# Nanobody substitutions against ABC-three component system middle component 6

The target is ABC-three component system middle component 6 from Acinetobacter baumannii.

Target sequence: MLILNESRPEISLYYLGALLIKLINEGDIHEIYLSELYILFNNTNPISFNRFMLVLDWLYIIGVIKTTVEGKILCTLKN

Starting nanobody, numbered sequentially along the chain: QVQLQESGGGLVQPGGSLRLSCAASGRILSNNDMSWFRQAPGKEREFVATARWSGGETFYADSVQGRFTVSRDNAKNTVYLQMNSLKPEDTAVYYCAIIELRGPGGYESYWGQGTQVTVSS

In silico complex, binder last:
Amino acid sequence: MLILNESRPEISLYYLGALLIKLINEGDIHEIYLSELYILFNNTNPISFNRFMLVLDWLYIIGVIKTTVEGKILCTLKN
Amino acid sequence: QVQLQESGGGLVQPGGSLRLSCAASGRILSNNDMSWFRQAPGKEREFVATARWSGGETFYADSVQGRFTVSRDNAKNTVYLQMNSLKPEDTAVYYCAIIELRGPGGYESYWGQGTQVTVSS
Repeated sequence: MLILNESRPEISLYYLGALLIKLINEGDIHEIYLSELYILFNNTNPISFNRFMLVLDWLYIIGVIKTTVEGKILCTLKN
Repeated sequence: QVQLQESGGGLVQPGGSLRLSCAASGRILSNNDMSWFRQAPGKEREFVATARWSGGETFYADSVQGRFTVSRDNAKNTVYLQMNSLKPEDTAVYYCAIIELRGPGGYESYWGQGTQVTVSS
């Protein structure tokens, strides 16, 4: 999967999404402000903020996260 | 623990410049990025810029790219935000932050009190 086409945007977002899910699980993160999650992810996986937002859109589409009106990210895969 | 103190905010005319500073004290360290956020009245807090601890990498929100420059002095545990070509839409309280992953307990975030930046003619 990683080897096949890292230059294609859709594949890169899928891979980056998996890394973000891994971070959320390892940190036992249930709720976090979007900007805070960006900083945590960027610390180990350098990424522009705009690309990070695309990764979040992907995770939202597949149901891994939800958002609140206050701008928080709710992680729906956690207990 | 970490304490953050911002300074350098104020009133400036459109097109003007300001330089913000944020000093960290307590636990210094580390491998944590130092970041700037801002919040305008009635809006959500938004990312502005971050300076990575190592490698010299910097990252900016699109709205400030090319106008703002973040830098840090690791010896002083201080991050700076040079703001040029300021616009009325840059008016906000600017916060300095360190956000770090904890183990099973989630994450920790450390925020300063904020410094007001007002861009008005």

All structures and binding outcomes here come from computation, not from measurement.

## The CDR3 loop

Q: What does Gly106Ser do in the nanobody's CDR3?

A: Computed binding goes down, so the starting design remains the parent sequence. Serine restricts the backbone more than glycine, but neither design has a reliable modelled pose, so contacts cannot explain the result.

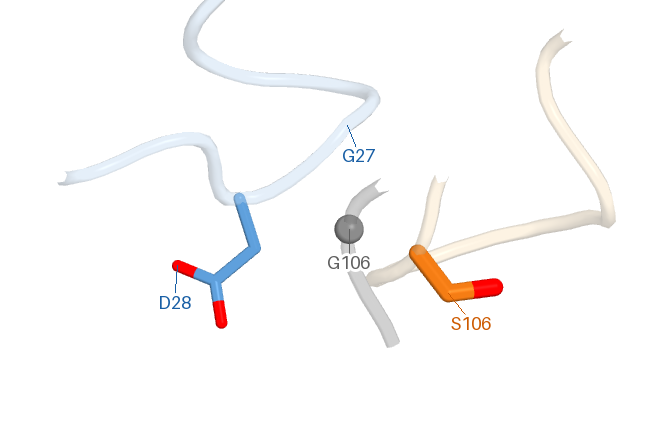
Gly106Ser with target Gly27 and Asp28; in close-ups the old side chain is gray, the new one orange and the target's residues blue. Each close-up shows one of several predicted models, with close polar atoms joined by dashes; the text follows the consensus of the predictions, so the two can differ.

Q: How does Ile99Leu, earlier in CDR3, compare?

A: This mutant comes out behind in the prediction and is dropped. The side chain keeps its size while its branch moves away from the backbone. Placement on the target stays uncertain.

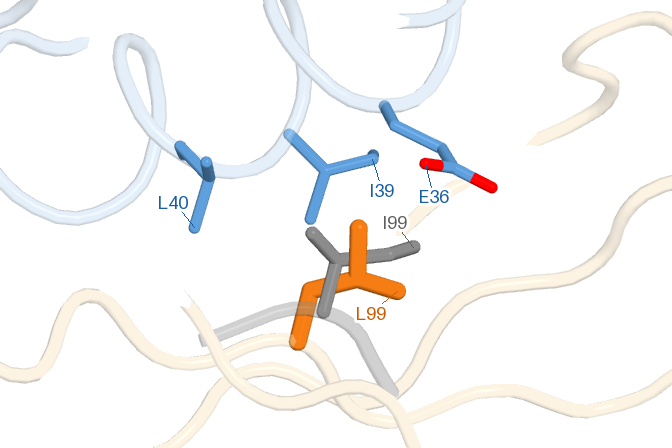
Ile99Leu with target Glu36, Ile39 and Leu40.

Q: What happens with Leu101Ala in the same loop?

A: Computed binding is about level, and the parent sequence stays. Most of a hydrophobic side chain is removed, but without a dependable pose its role cannot be read.

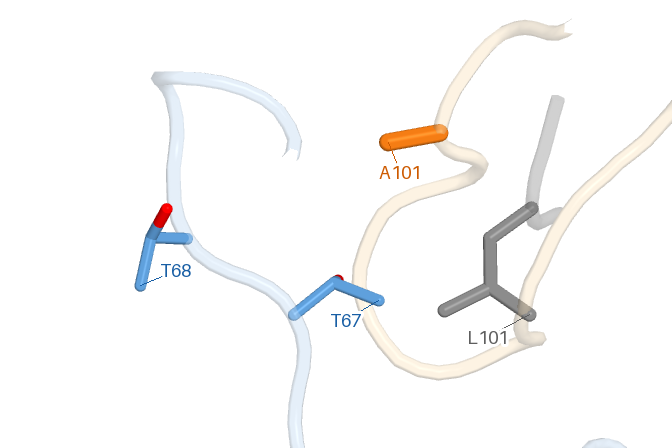
Leu101Ala with target Thr67 and Thr68, the old binder laid onto the new pose.

Q: What about Ile99Phe together with Arg102Ile?

A: The pair lowers computed binding and is not kept. CDR3 gains an aromatic ring and loses a positive charge, and there is still no trustworthy pose to show which matters.

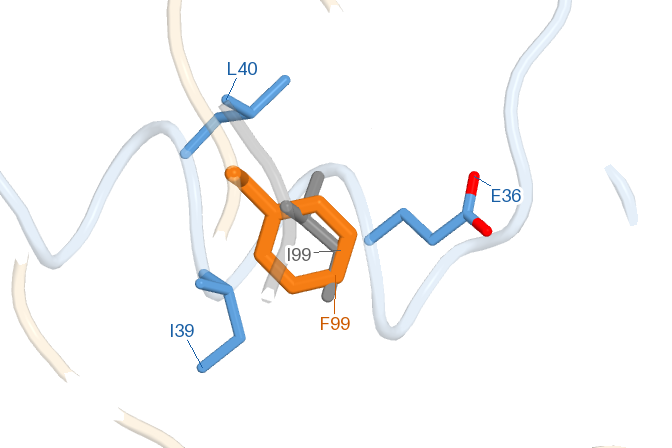
Ile99Phe with target Glu36, Ile39 and Leu40.

## CDR1, CDR2 and the base of CDR3

Q: How does the nanobody respond to Asp33Leu in CDR1 with Arg52Val in CDR2?

A: It falls behind the parent sequence in the prediction, so both are discarded. Charged side chains become hydrophobic ones that cannot hydrogen bond, though the unsettled pose leaves the cause open.

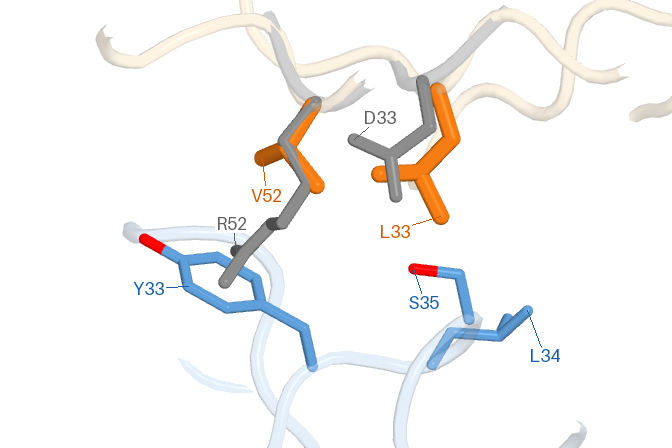
Arg52Val and Asp33Leu with target Tyr33, Leu34 and Ser35, the old binder laid onto the new pose.

Q: What follows from Phe59Asp in CDR2 with Ile99Val in CDR3?

A: Computed binding goes up sharply, and this mutant becomes the parent sequence. A well-defined pose now appears. Binder Asp59 hydrogen bonds to target Tyr38. Binder Val99 rests against Glu36, Ile39 and Leu40 on the same target helix, while its backbone hydrogen bonds to target Asn43.

Aspartate can accept a bond from a tyrosine hydroxyl, which phenylalanine's ring does poorly, and compact valine may fit the helix surface better than isoleucine. Since the substitutions arrive together, neither can be given the credit alone.

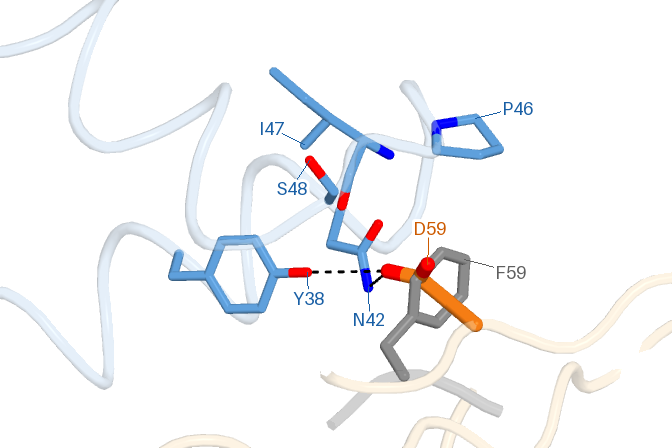
Phe59Asp with target Tyr38, Asn42, Pro46, Ile47 and Ser48.

## CDR3 and the target's helix and loop

Q: What is the effect of Gly103Lys with Tyr107Ile, both in CDR3?

A: The mutant comes out behind in the prediction and is set aside. Binder Gly103 only grazes target Glu26 and Gly27, and lysine merely brushes Glu26. Binder Tyr107 lies against target Ile29, Ile32, Glu36 and Leu40 and hydrogen bonds to Glu36, whereas isoleucine reaches only Ile29 and Ile32.

Hydrogen bonds from binder Asp59 to target Tyr38 and from binder Gly106 to target Gly27 also disappear. Losing tyrosine's reach and hydroxyl is a plausible cause, although the lysine may contribute.

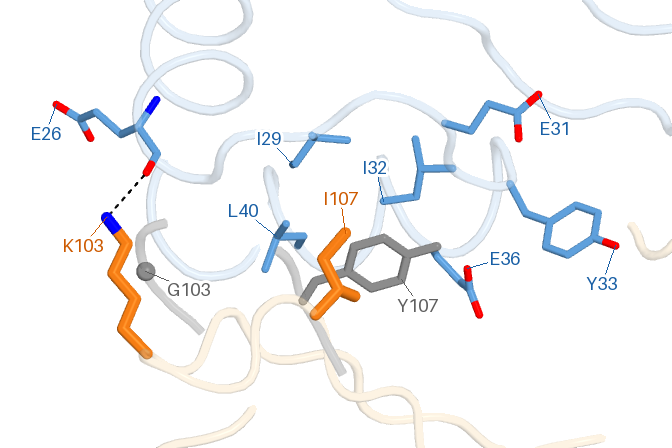
Tyr107Ile and Gly103Lys with target Glu26, Ile29, Glu31, Ile32, Tyr33, Glu36 and Leu40.

Q: How does Val99Leu fare at the base of CDR3?

A: Computed binding goes down steeply, and valine stays. Valine sits against target Glu36, Ile39 and Leu40, with a backbone bond to Asn43, but with leucine the model no longer places the nanobody reliably. The longer side chain probably fits this stretch of helix poorly.

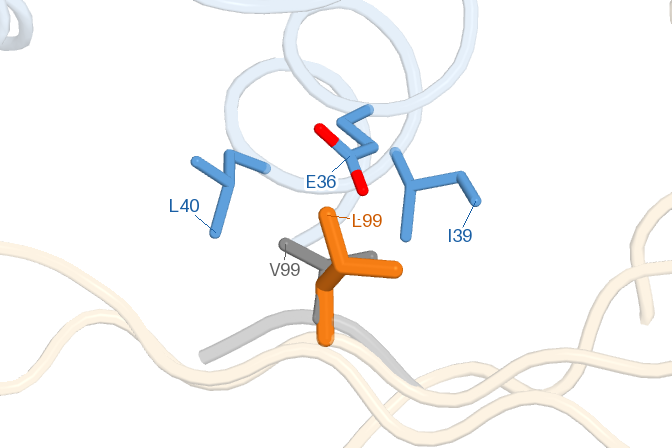
Val99Leu with target Glu36, Ile39 and Leu40.

Q: What does Pro104Arg do in the middle of CDR3?

A: It comes out ahead in the prediction and joins the parent sequence. The contacts do not explain why. Proline skims target Glu26 and Gly27, arginine makes no lasting contact, and binder Leu101 stops resting on target Gly27. Removing proline's constraint may ease the loop, or a positive charge may suit the acidic target surface nearby.

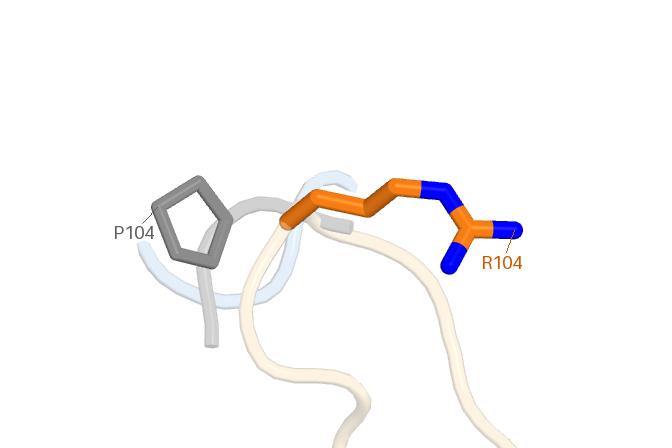
Pro104Arg, the old binder laid onto the new pose, with no target residue close enough to draw.

Q: What comes of Ser35Trp in the binder's CDR1 with Leu101Tyr in CDR3?

A: This mutant lands far behind in the prediction and is not carried forward. Binder Ser35 touches target Ile39, and tryptophan spreads onto Tyr38 and Asn42 as well. Tyr101 keeps leucine's contacts with target Leu23 and Leu40, and adds packing and a hydrogen bond at the backbone of Gly27. Binder Tyr107 gains contact with target Glu36.

Meanwhile, binder Arg52 loses its bond to the backbone of target Asn42 and its contact with Pro46, and binder Asp59 loses target Tyr38. The bulky tryptophan may crowd out these CDR2 contacts, though it is not tested alone.

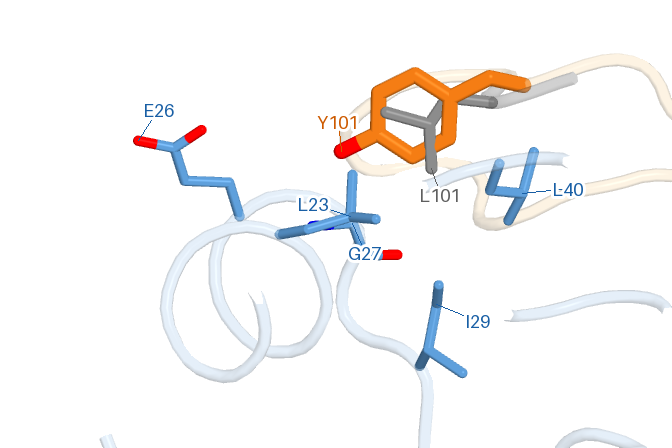
Leu101Tyr with target Leu23, Glu26, Gly27, Ile29 and Leu40.

Q: How does Gly106Ile affect CDR3?

A: Computed binding drops a long way, so glycine is retained. Its backbone hydrogen bonds to the backbone of target Gly27, while isoleucine holds no stable contact. The pose shifts, separating binder Arg52, Asp59 and Leu101 from target Pro46, Tyr38 and Leu23, respectively. The close approach between backbones may depend on glycine's small size or flexibility.

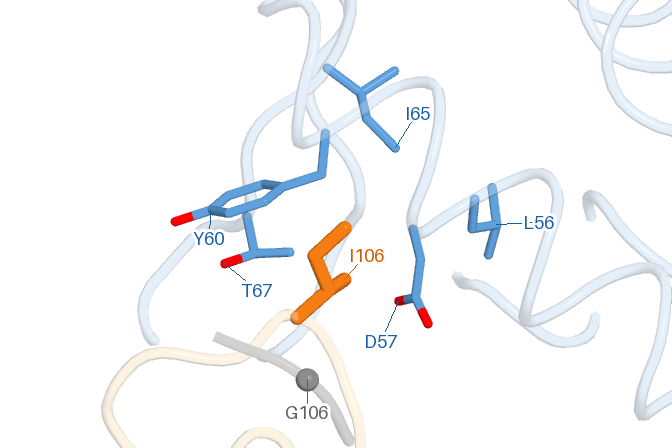
Gly106Ile with target Leu56, Asp57, Tyr60, Ile65 and Thr67, the old binder laid onto the new pose.

Q: Where do Asp33Asn in CDR1 and Leu101Phe in CDR3 leave the design?

A: Computed binding goes up, and both enter the parent sequence. Binder Asp33 is only in glancing contact with target Asn42 and Asn43. Asn33 hydrogen bonds to the backbone of Asn42, and its own backbone bonds to Asn43. Phe101 keeps leucine's contacts with target Leu23 and Leu40 and extends over Glu26 and Gly27. Elsewhere, binder Asp59 gains a bond to the backbone of target Phe49, while binder Trp111 leaves target Ile39.

An amide can donate hydrogen bonds where a carboxylate cannot, and a ring covers more surface than leucine. Either or both may account for the gain.

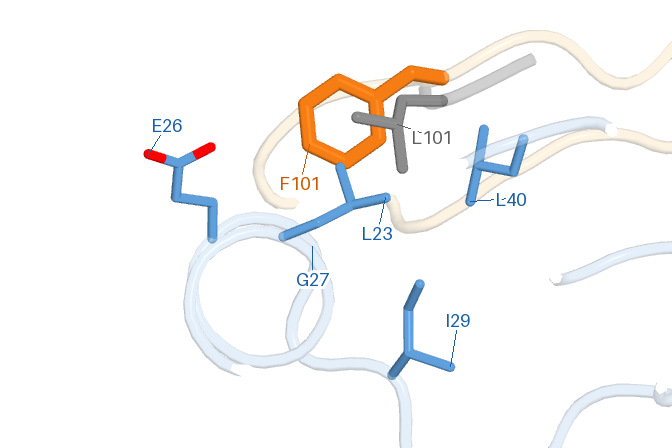
Leu101Phe with target Leu23, Glu26, Gly27, Ile29 and Leu40.

Q: What does Gly105Leu do in CDR3?

A: Computed binding is essentially unchanged, and the parent sequence stands. Glycine and leucine both just brush target Gly27, which suggests that the added side chain finds little to rest against.

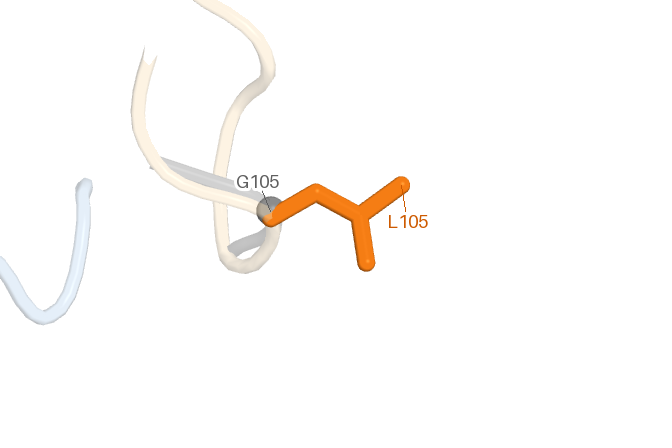
Gly105Leu, with no target residue close enough to draw.

## Contacts across the binding face

Q: How does Arg52Phe in CDR2 turn out?

A: It comes out behind in the prediction, so arginine stays. Binder Arg52 hydrogen bonds to the side chain and backbone of target Asn42 and lies against Pro46. Phenylalanine touches the same residues but cannot form those bonds. Target Tyr38 also switches its hydrogen bond from binder Asp59 to binder Thr50. Packing alone seems a poor replacement for arginine's donor groups.

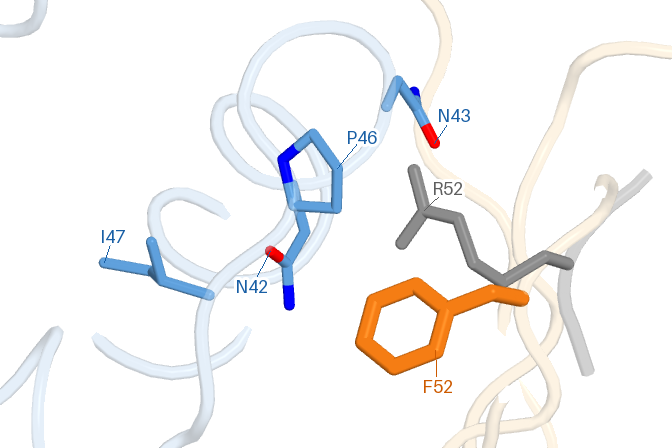
Arg52Phe with target Asn42, Asn43, Pro46 and Ile47.

Q: What is the result of Gly106Val in CDR3?

A: Computed binding goes down heavily, and the mutant is dropped. The backbone bond to target Gly27 vanishes, and valine forms no persistent contact. Binder Phe101 trades target Glu26 for Ile29. With serine and isoleucine also behind in the prediction, the likely explanation is that this loop position needs glycine's flexibility or lack of a side chain.

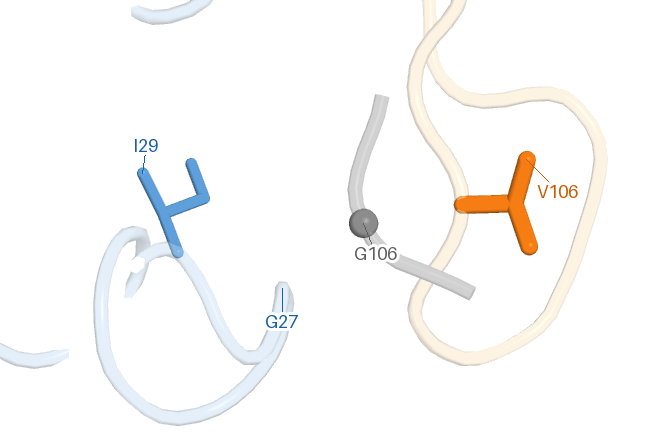
Gly106Val with target Gly27 and Ile29.

Q: What happens when Asn31Ile in CDR1 accompanies Ser109Glu in CDR3?

A: The prediction puts this mutant far behind, and neither substitution is kept. Binder position 31 has no regular target contact before or after. Binder Ser109 touches and hydrogen bonds to target Glu36, whereas glutamate brings a negative charge close to that acid.

Binder Asn33 swaps its earlier bonds for a different one to target Asn43, and binder Tyr107 loses a bond to the backbone of target Glu31. Charge repulsion is the most evident explanation, but an effect of Asn31Ile on CDR1 cannot be excluded.

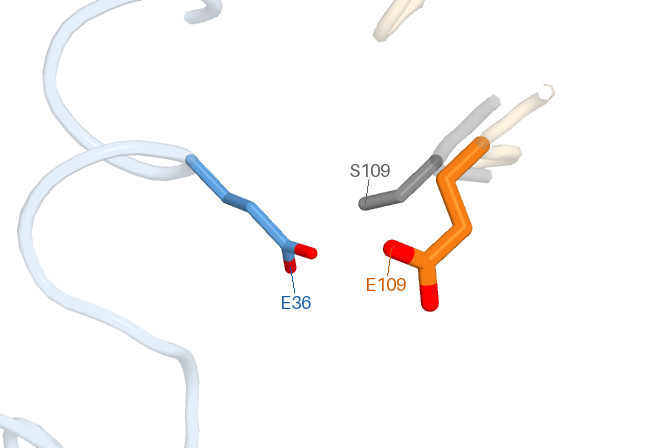
Ser109Glu with target Glu36.

Q: How do Val99Leu and Gly105Leu behave together in CDR3?

A: Computed binding goes down markedly, and the parent sequence is kept. This time Leu99 retains valine's contacts with target Glu36, Ile39, Leu40 and Asn43, while Leu105 loses glycine's faint touch on target Gly27. Binder Tyr107 loses its bond to the backbone of target Glu31, and binder Ser109 no longer packs against target Glu36.

Gly105Leu alone makes little difference and Val99Leu alone is costly in the prediction, so Leu99 is the likelier cause. Its extra length may displace neighbouring parts of CDR3.

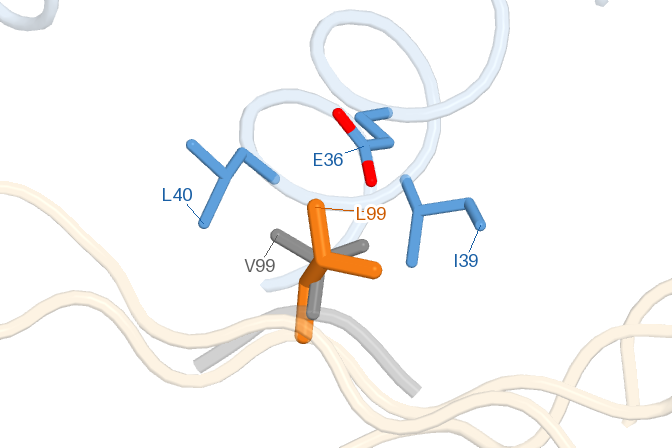
Val99Leu with target Glu36, Ile39 and Leu40.

Q: What about Ala97Val with Phe101Gly, again in CDR3?

A: This pair comes out behind in the prediction and is not adopted. Val97 packs against target Ile39, which alanine scarcely reaches. Gly101 gives up the ring's coverage of target Leu23, Glu26 and Gly27 and only grazes Leu40. Binder Tyr107 exchanges target Leu40 for Glu36. The lost aromatic surface probably outweighs the added packing, though the substitutions are not separated.

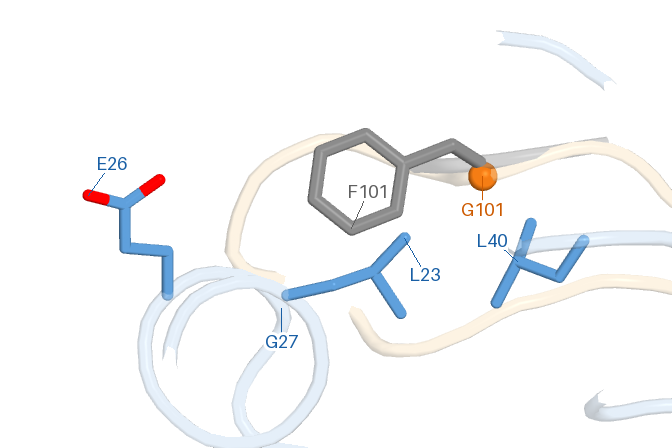
Phe101Gly with target Leu23, Glu26, Gly27 and Leu40.

## What the target wants from a binder

The best design carries Asp33Asn, Phe59Asp, Ile99Val, Leu101Phe and Pro104Arg. It comes out far ahead of the start in the prediction, with a confidently modelled interface.

Its sequence: QVQLQESGGGLVQPGGSLRLSCAASGRILSNNNMSWFRQAPGKEREFVATARWSGGETDYADSVQGRFTVSRDNAKNTVYLQMNSLKPEDTAVYYCAIVEFRGRGGYESYWGQGTQVTVSS

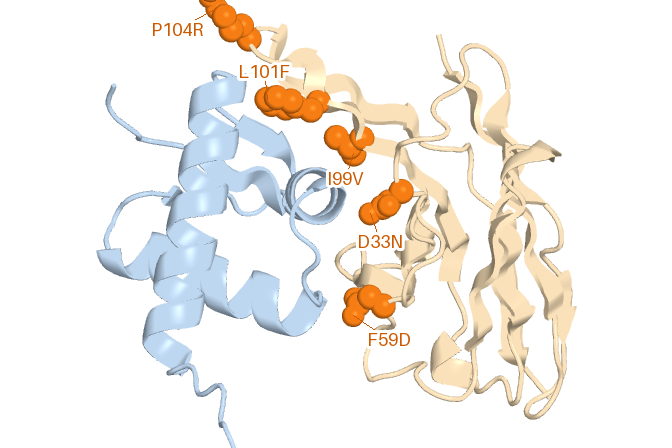
The whole final complex, with the target pale blue, the binder pale orange and the side chains that differ from the start as orange spheres.

The predictions favor close-fitting contacts along the target helix from Ser35 to Asn43. A compact valine at binder position 99 rests on target Ile39 and Leu40. The binder's aromatic Phe101 and Tyr107 cover the adjoining hydrophobic patch of target Leu23, Ile29, Ile32 and Leu40. Binder Gly106 pairs with the backbone of target Gly27, while arginine is favored over proline at binder position 104 despite making no lasting contact.

Around this patch, the predictions favor hydrogen bonding partners: binder Asn33 and Arg52 for target Asn42, binder Asp59 for target Tyr38 and the Phe49 backbone, and an uncharged binder Ser109 for target Glu36. The framework also contributes, although it is not varied here. Binder Phe37 lies against target Ser35 and Ile39, and binder Phe47 against target Tyr38 and Phe49. Binder Trp111 bonds to target Glu36, and binder Asp62 to target Asn50.

In the binder, the predictions argue against leucine at 99, a side chain at 106 and a hydrophobic replacement for Arg52. With less certainty, because these come from paired substitutions, they also disfavor bulk at 35, a negative charge at 109 and removing the rings at 101 and 107.